Designing a minibinder for a YwqH-like protein

The surface to be covered is a long, helical face of a YwqH-like family protein from Bacillus carboniphilus. Hydrophobic side chains run along it, bordered by charged ones, and a 67-residue minibinder lays two helices against it. All structures and binding effects here are computed, not measured.

Target sequence: MGYSDFLHSFSNQISGQSKNIQEDISRLGKAKKKLQEEQSLAFNEMKQIERPELGPQWTGDHSVTFDDERAAAYEEMDRIVNHKIDDYGWEIDSKINQLTLQKGALGFASTLTDQIGDLLEVGEDAFDAIEDKFAQIRKVLF

Starting binder: DKELEKSRPKEFKESSKKAMKRFKKAIKKADTEEERIAALEEFSRYKKLLDRLKKVFEEVIKDLIKR

Co-folded model of the target and the binder:
């Protein structure tokens, strides 16, 4: 396999991986949007539960204890809706940032690959420059 | 990724069980049948919400570990 055939195959691999990464970023963005929409819905539903007709003004000795257990249950639900959903949102953002950096590295490698293609037309006089660009590609994708 | 796949569903399941336990205690402490019925309706609404959130979390975890 000559250098030109290798570069063509390598360029296709970079392009394919960049496309796959972009598709993953888009899919994760949609997942975050769905998560945010569910958080808004859950928040509104919990507001309706928070104001039950059995609130603190409903009194009897057992009603005070009754309200305490309802408040504790509400706090556990609030933890799920507002803390666990936020945790997932942060994990999605972290993954998107990681993929964005990987896509950037592929973009830089793509530029170097194009430059190697141009240098191959020069021939032996460009050999040192070609090897330097291959070294840069290995470093950025390693 | 594999830690997320294992830990996040377990963590949600534990939190959901804790919330449902608290609601069951509240139902037991209702003084009147009217309070008990209203608490049962609250329990039903929370359970539906948790079931819906479980599906959303499972989809999110699947998307986070997909390659």
């Amino acid at each position: 396999m000559g250098y030109s055939d290798f570069l063509h195959s390598f360029s296709n691999q970079i392009s394919g991986q960049s496309k796959n990464i972009q598709e993953d970023i888009s899919r994760l963005g949609k997942a975050k949007k769905k998560l945010q929409e569910e958080q808004s819905l859950a928040f509104n539903e919990m507001k309706q539960i928070e104001r039950p007709e059995l609130g603190p003004q409903w009194t009897g000795d057992h009603s005070v204890t009754f309200d305490d257990e309802r408040a504790a249950a509400y706090e556990e639900m609030d933890r799920i809706v507002n803390h666990k959903i936020d945790d997932y949102g942060w994990e999605i953002d972290s993954k998107i940032n990681q993929l964005t950096l990987q896509k950037g590295a592929l973009g830089f490698a793509s530029t170097l690959t194009d430059q190697i293609g141009d240098l191959l037309e020069v021939g032996e006089d460009a050999f040192d420059a070609i090897e330097d660009k291959f070294a840069q590609i290995r470093k950025v994708l390693f | 990724d594999k830690e997320l796949e294992k830990s996040r569903p377990k963590e949600f399941k534990e939190s959901s069980k804790k919330a449902m336990k608290r609601f069951k205690k509240a139902i037991k402490k209702a003084d009147t049948e009217e309070e008990r019925i209203a608490a049962l309706e609250e329990f039903s609404r929370y359970k539906k919400l948790l079931d819906r959130l479980k599906k959303v979390f499972e989809e999110v975890i699947k998307d986070l570990i997909k390659r």

Mutations are always in the binder, and target residues are labelled as such. Each mutant is built on the running best and compared with it.

1. Per the model, Lys66 to His probably leaves recognition of the target intact. Near the end of helix 2, the lysine lies against target Arg27, pairing two positive charges. Histidine relieves this and makes a backbone hydrogen bond with the arginine, to no net benefit. The starting design remains the running best.

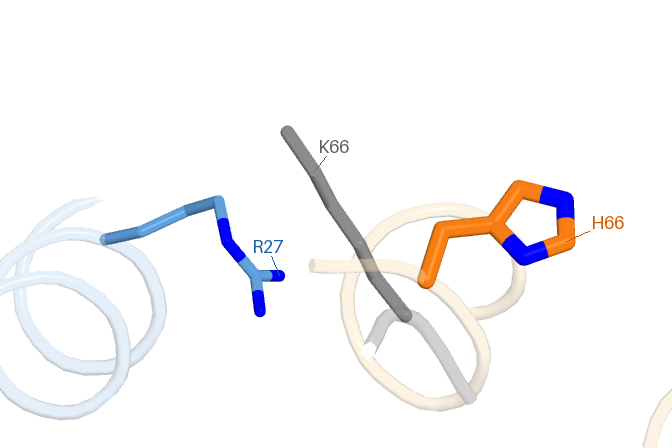
Binder Lys66 to His beside target Arg27, with the old side chain gray, the new one orange and target residues blue. Throughout, dashed lines are the polar contacts of just the one model drawn; only those that persist from model to model count as bonds in the text.

2. Tyr46 to Asn with Leu64 to Phe greatly weakens predicted binding. Both sit on helix 2, Tyr46 against target Ile49 and Met77, and Leu64 against target Glu91 and Ile92. The mutant cannot be placed reliably. Losing the tyrosine ring may uncover a hydrophobic patch, or phenylalanine may be too bulky. Neither is kept.

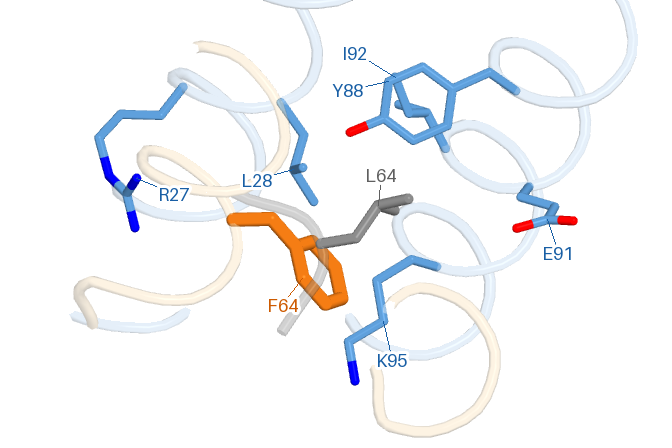
Binder Leu64 to Phe near target Tyr88, Glu91 and Ile92.

3. Next come Leu4 to Ile and Ala30 to Ile. Predicted verdict: a large loss. Leu4, early in helix 1, touches target Glu91, while Ala30, in the connecting loop, rests on target Phe66. No dependable complex emerges. A branched side chain might crowd the loop, though either change could be responsible, and both are dropped.

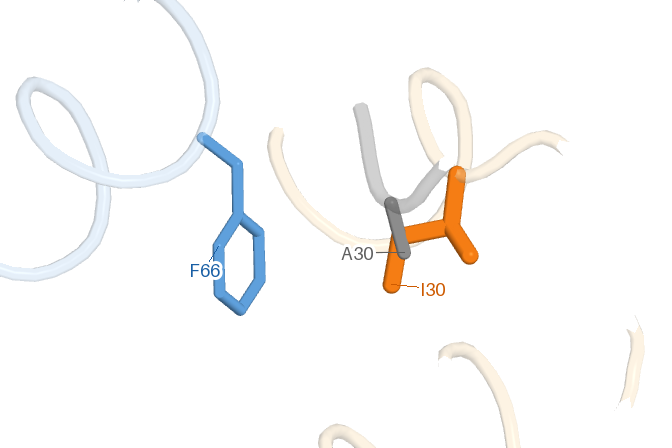
Binder Ala30 to Ile beside target Phe66.

4. In terms of predicted binding, combining Ala19 to His, Phe23 to Asn, Arg52 to Lys and Phe57 to Val is a long step backward. On helix 1, Ala19 meets target Met77 and Phe23 meets target Ala73. On helix 2, Arg52 pairs with target Glu38 and Glu45, and Phe57 lies against target Leu35, Ile85 and Tyr88. The mutant's placement is uncertain, plausibly because so much hydrophobic packing changes at once. It is discarded.

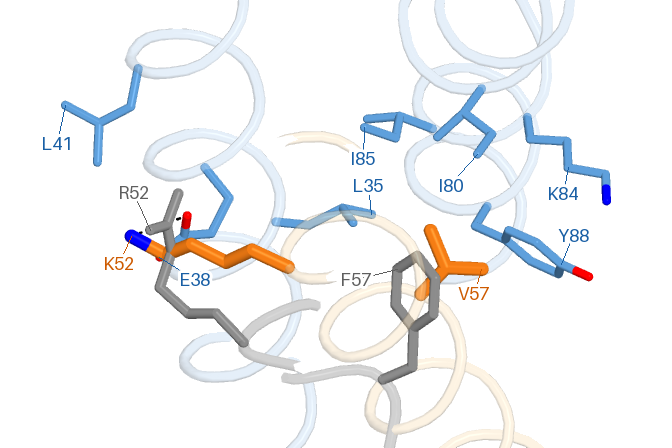
Binder Phe57 to Val and Arg52 to Lys near target Leu35, Glu38, Ile85 and Tyr88.

5. What Phe12 to Leu and Ala39 to Glu do, in the model, is reduce binding. Phe12 on helix 1 covers target Ile80, and Ala39 on helix 2 touches target Phe66. The new contacts cannot be read with confidence, but a smaller hydrophobe or a charge pressed against an aromatic ring could each be costly. The running best stands.

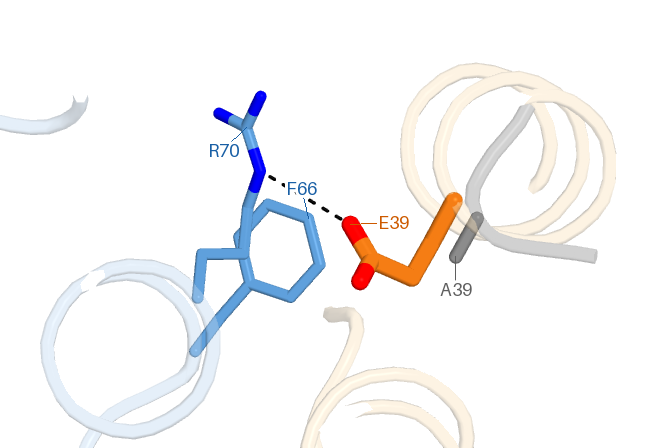
Binder Ala39 to Glu near target Phe66 and Arg70.

6. Per the model, Asp63 to Glu probably enhances recognition of the target. Late in helix 2, both acids form a salt bridge and a backbone hydrogen bond with target Arg27 and touch target Ala31. Binder Val60 now also reaches target Leu35. Glutamate's extra reach and greater helix preference may let this end settle better. This becomes the running best.

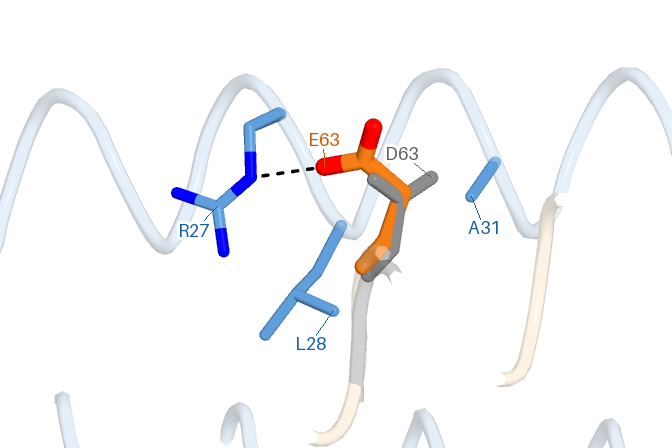
Binder Asp63 to Glu near target Arg27, Leu28 and Ala31.

7. Ala30 to Tyr with Lys66 to Tyr sharply weakens predicted binding. The original residues touch target Phe66 and Arg27, respectively, and the mutant finds no convincing position. As in mutant 3, the loop alanine is enlarged, which suggests limited room there without proving it. Both are dropped.

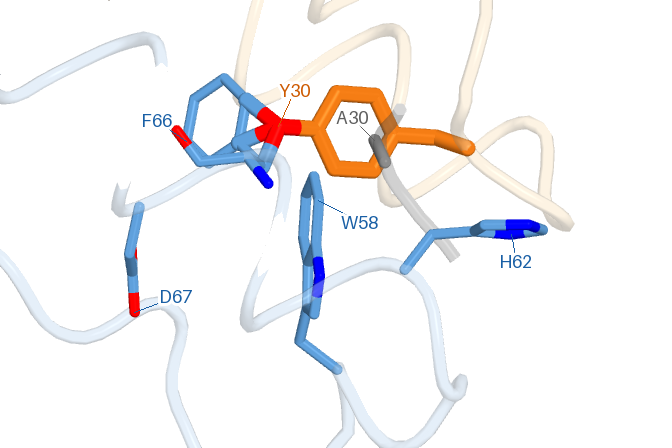
Binder Ala30 to Tyr near target Trp58, His62 and Phe66.

8. Take Arg22 to Ala and Arg52 to His. Predicted verdict: a gain. On helix 1, Ala22 loses the salt bridge to target Glu69 but still touches target Ala72 and Ala73. His52 trades salt bridges with target Glu38 and Glu45 for a hydrogen bond to Glu38. Meanwhile, binder Arg45 picks up target Glu45, and binder Ser15 hydrogen-bonds to target Glu76, perhaps compensating. Both mutations are carried forward.

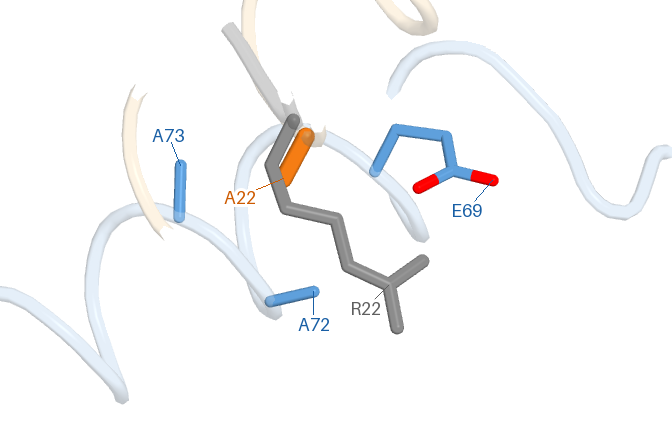
Binder Arg22 to Ala near target Glu69, Ala72 and Ala73.

9. For predicted binding, Arg45 to Phe is a step backward from the running best. This helix 2 arginine forms a salt bridge with target Glu45 and a hydrogen bond with target Gln48, while leaning on target Ile49. Phenylalanine offers only packing, against target Glu45, Met46 and Ile49. This partly polar site seems to prefer a polar tip, so arginine stays.

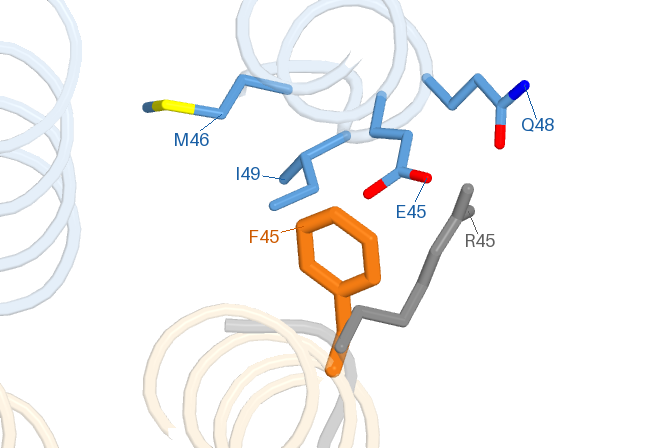
Binder Arg45 to Phe among target Glu45, Met46, Gln48 and Ile49.

10. What Leu4 to Lys, Glu11 to Asn, Tyr46 to Phe and Arg67 to Met do together is greatly reduce predicted binding. On helix 1, Lys4 only grazes target Glu91, Asn11 only grazes target Lys84, and binder Arg8 loses its salt bridge to target Asp87. Phe46 still covers target Ile49 and Met77. Terminal Met67 removes a like-charge pairing with target Lys95 and packs against target Leu28 and Leu99. A looser helix 1 may outweigh that, and none is kept.

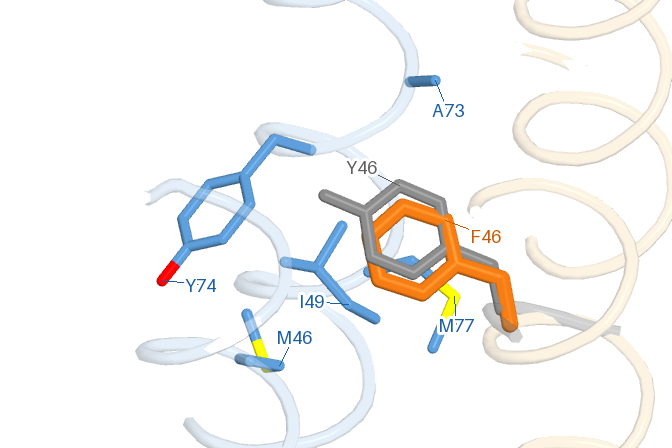
Binder Tyr46 to Phe near target Ile49, Tyr74 and Met77.

11. Per the model, combining Lys29 to Arg, Glu35 to Lys, Ile61 to Val and Leu64 to Glu probably leaves recognition about the same. Arg29, ending helix 1, loses the salt bridge to target Glu69. On helix 2, Lys35 adds a hydrogen bond to the backbone of target Pro56, and Val61 still touches target Tyr88. Glu64 hydrogen-bonds to that tyrosine but leaves target Ile92 and sits near the like-charged target Glu91. The effects may cancel, and the running best stands.

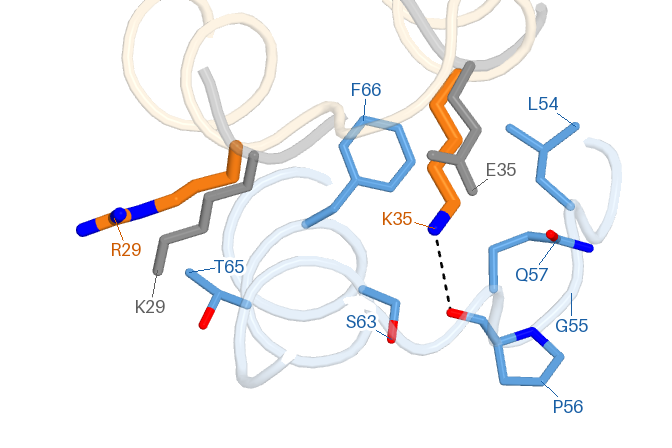
Binder Lys29 to Arg and Glu35 to Lys near target Leu54, Pro56, Thr65 and Phe66.

12. The helix 2 set Glu35 to Lys, Arg45 to Leu, Val56 to Met and Phe57 to Asp greatly weakens predicted binding. Lys35 stays on target Phe66, and Met56 adds contact with target Leu35 and Ile85. However, Leu45 loses the polar bonds to target Glu45 and Gln48. Asp57 hydrogen-bonds to target Tyr88 but abandons target Leu35 and Ile85. A charge in this hydrophobic patch is a likely contributor. The set is discarded.

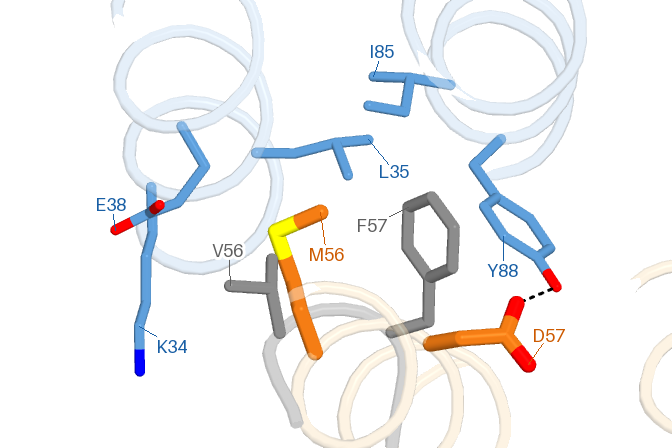
Binder Phe57 to Asp and Val56 to Met near target Leu35, Ile85 and Tyr88.

13. Consider Ala30 to Ile with Leu50 to Ala. Predicted verdict: a large loss. The mutant has no trustworthy placement. Shortening Leu50 on helix 2 could leave a gap over target Met77, and the loop again carries extra bulk beside target Phe66. Neither is retained.

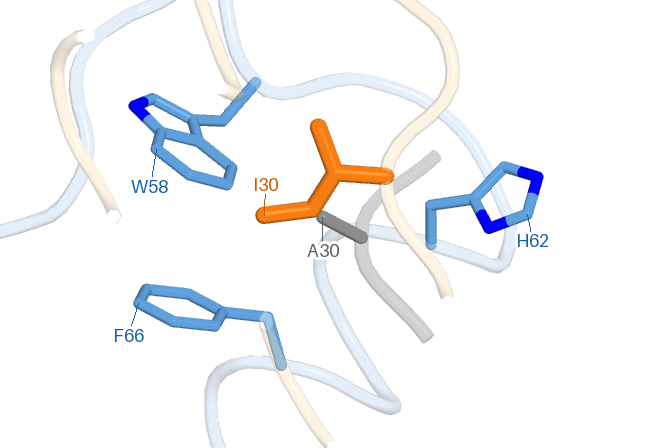
Binder Ala30 to Ile near target Trp58, His62 and Phe66.

14. In terms of predicted binding, combining Arg8 to Lys, Lys25 to Arg, Leu49 to Met and Val56 to Leu is an improvement over the running best. On helix 1, Lys8 keeps the salt bridge to target Glu91 but loses target Asp87, while Arg25 gains one with target Glu69. On helix 2, Met49 adds target Glu45 to its packing against target Ala42, Met46 and Met77. Leu56 extends from target Glu38 to Lys34 and Leu35, although binder His52 slips away from that glutamate. Longer hydrophobes may fill the interface better. All four are carried forward.

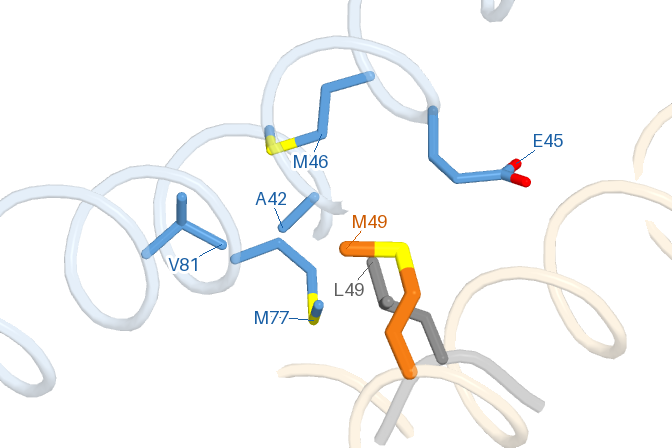
Binder Leu49 to Met among target Ala42, Glu45, Met46 and Met77.

15. What Phe23 to Ile and His52 to Arg do, by prediction, is boost binding. Ile23 keeps the contact with target Ala73. Where histidine scarcely reaches target Glu38, Arg52 bridges target Glu38 and Glu45 and touches target Leu41, while binder Arg45 gives up that second glutamate. Arginine suits this acidic pair, hinting that mutant 8 gained through Ala22, though neither change is isolated. This becomes the running best.

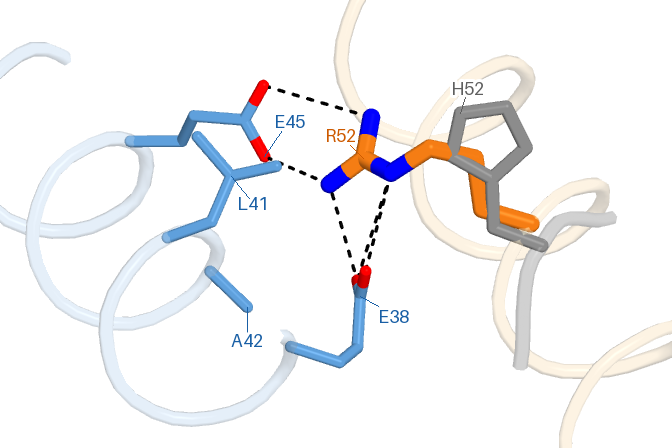
Binder His52 to Arg near target Glu38, Leu41 and Glu45.

16. Per the model, combining Ala19 to Ser, Ala22 to Leu, Lys29 to Arg and Ala38 to Ser probably leaves recognition intact. Ser19 still touches target Glu76 and Met77, and Leu22 still touches target Ala72 and Ala73. Arg29 keeps the salt bridge to target Glu69, and Ser38 on helix 2 just brushes target Arg70. These similar contacts fit the similar result, and the running best stands.

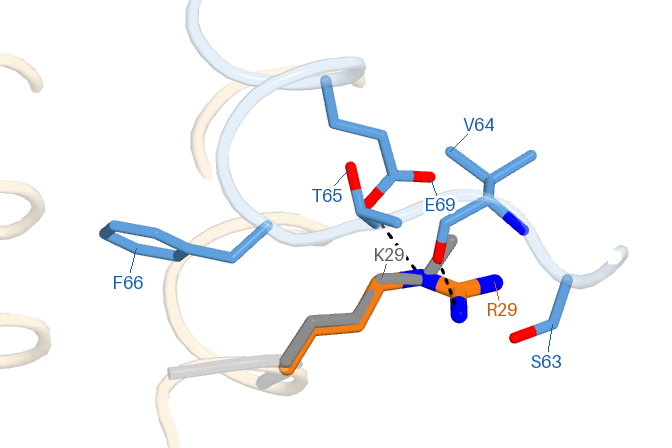
Binder Lys29 to Arg near target Thr65, Phe66 and Glu69.

The best design overall is mutant 15, predicted to bind far better than the start, with a confidently modelled interface. It carries Arg8 to Lys, Arg22 to Ala, Phe23 to Ile, Lys25 to Arg, Leu49 to Met, Val56 to Leu and Asp63 to Glu.

Final binder: DKELEKSKPKEFKESSKKAMKAIKRAIKKADTEEERIAALEEFSRYKKMLDRLKKLFEEVIKELIKR

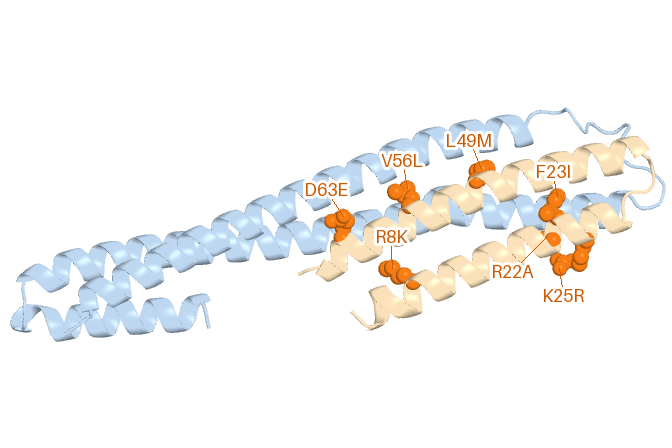
The final complex, with the target pale blue, the binder pale orange and side chains that differ from the start as orange spheres.

The predictions favor a hydrophobic center: binder Tyr46, Met49 and Leu50 around target Met77, binder Phe12 on target Ile80, and binder Leu56, Phe57 and Val60 over the patch formed by target Leu35, Ile85 and Tyr88. Around it they favor long, complementary side chains: binder Glu63 for target Arg27, Arg52 for target Glu38 and Glu45, Arg25 and Lys29 for target Glu69, Lys8 for target Glu91, and Arg45 for target Gln48.

They argue against a hydrophobe at binder position 45. With less certainty, since these changes come only in combination, they also disfavor shrinking or charging the central hydrophobes and enlarging binder Ala30 or Ala39 beside target Phe66.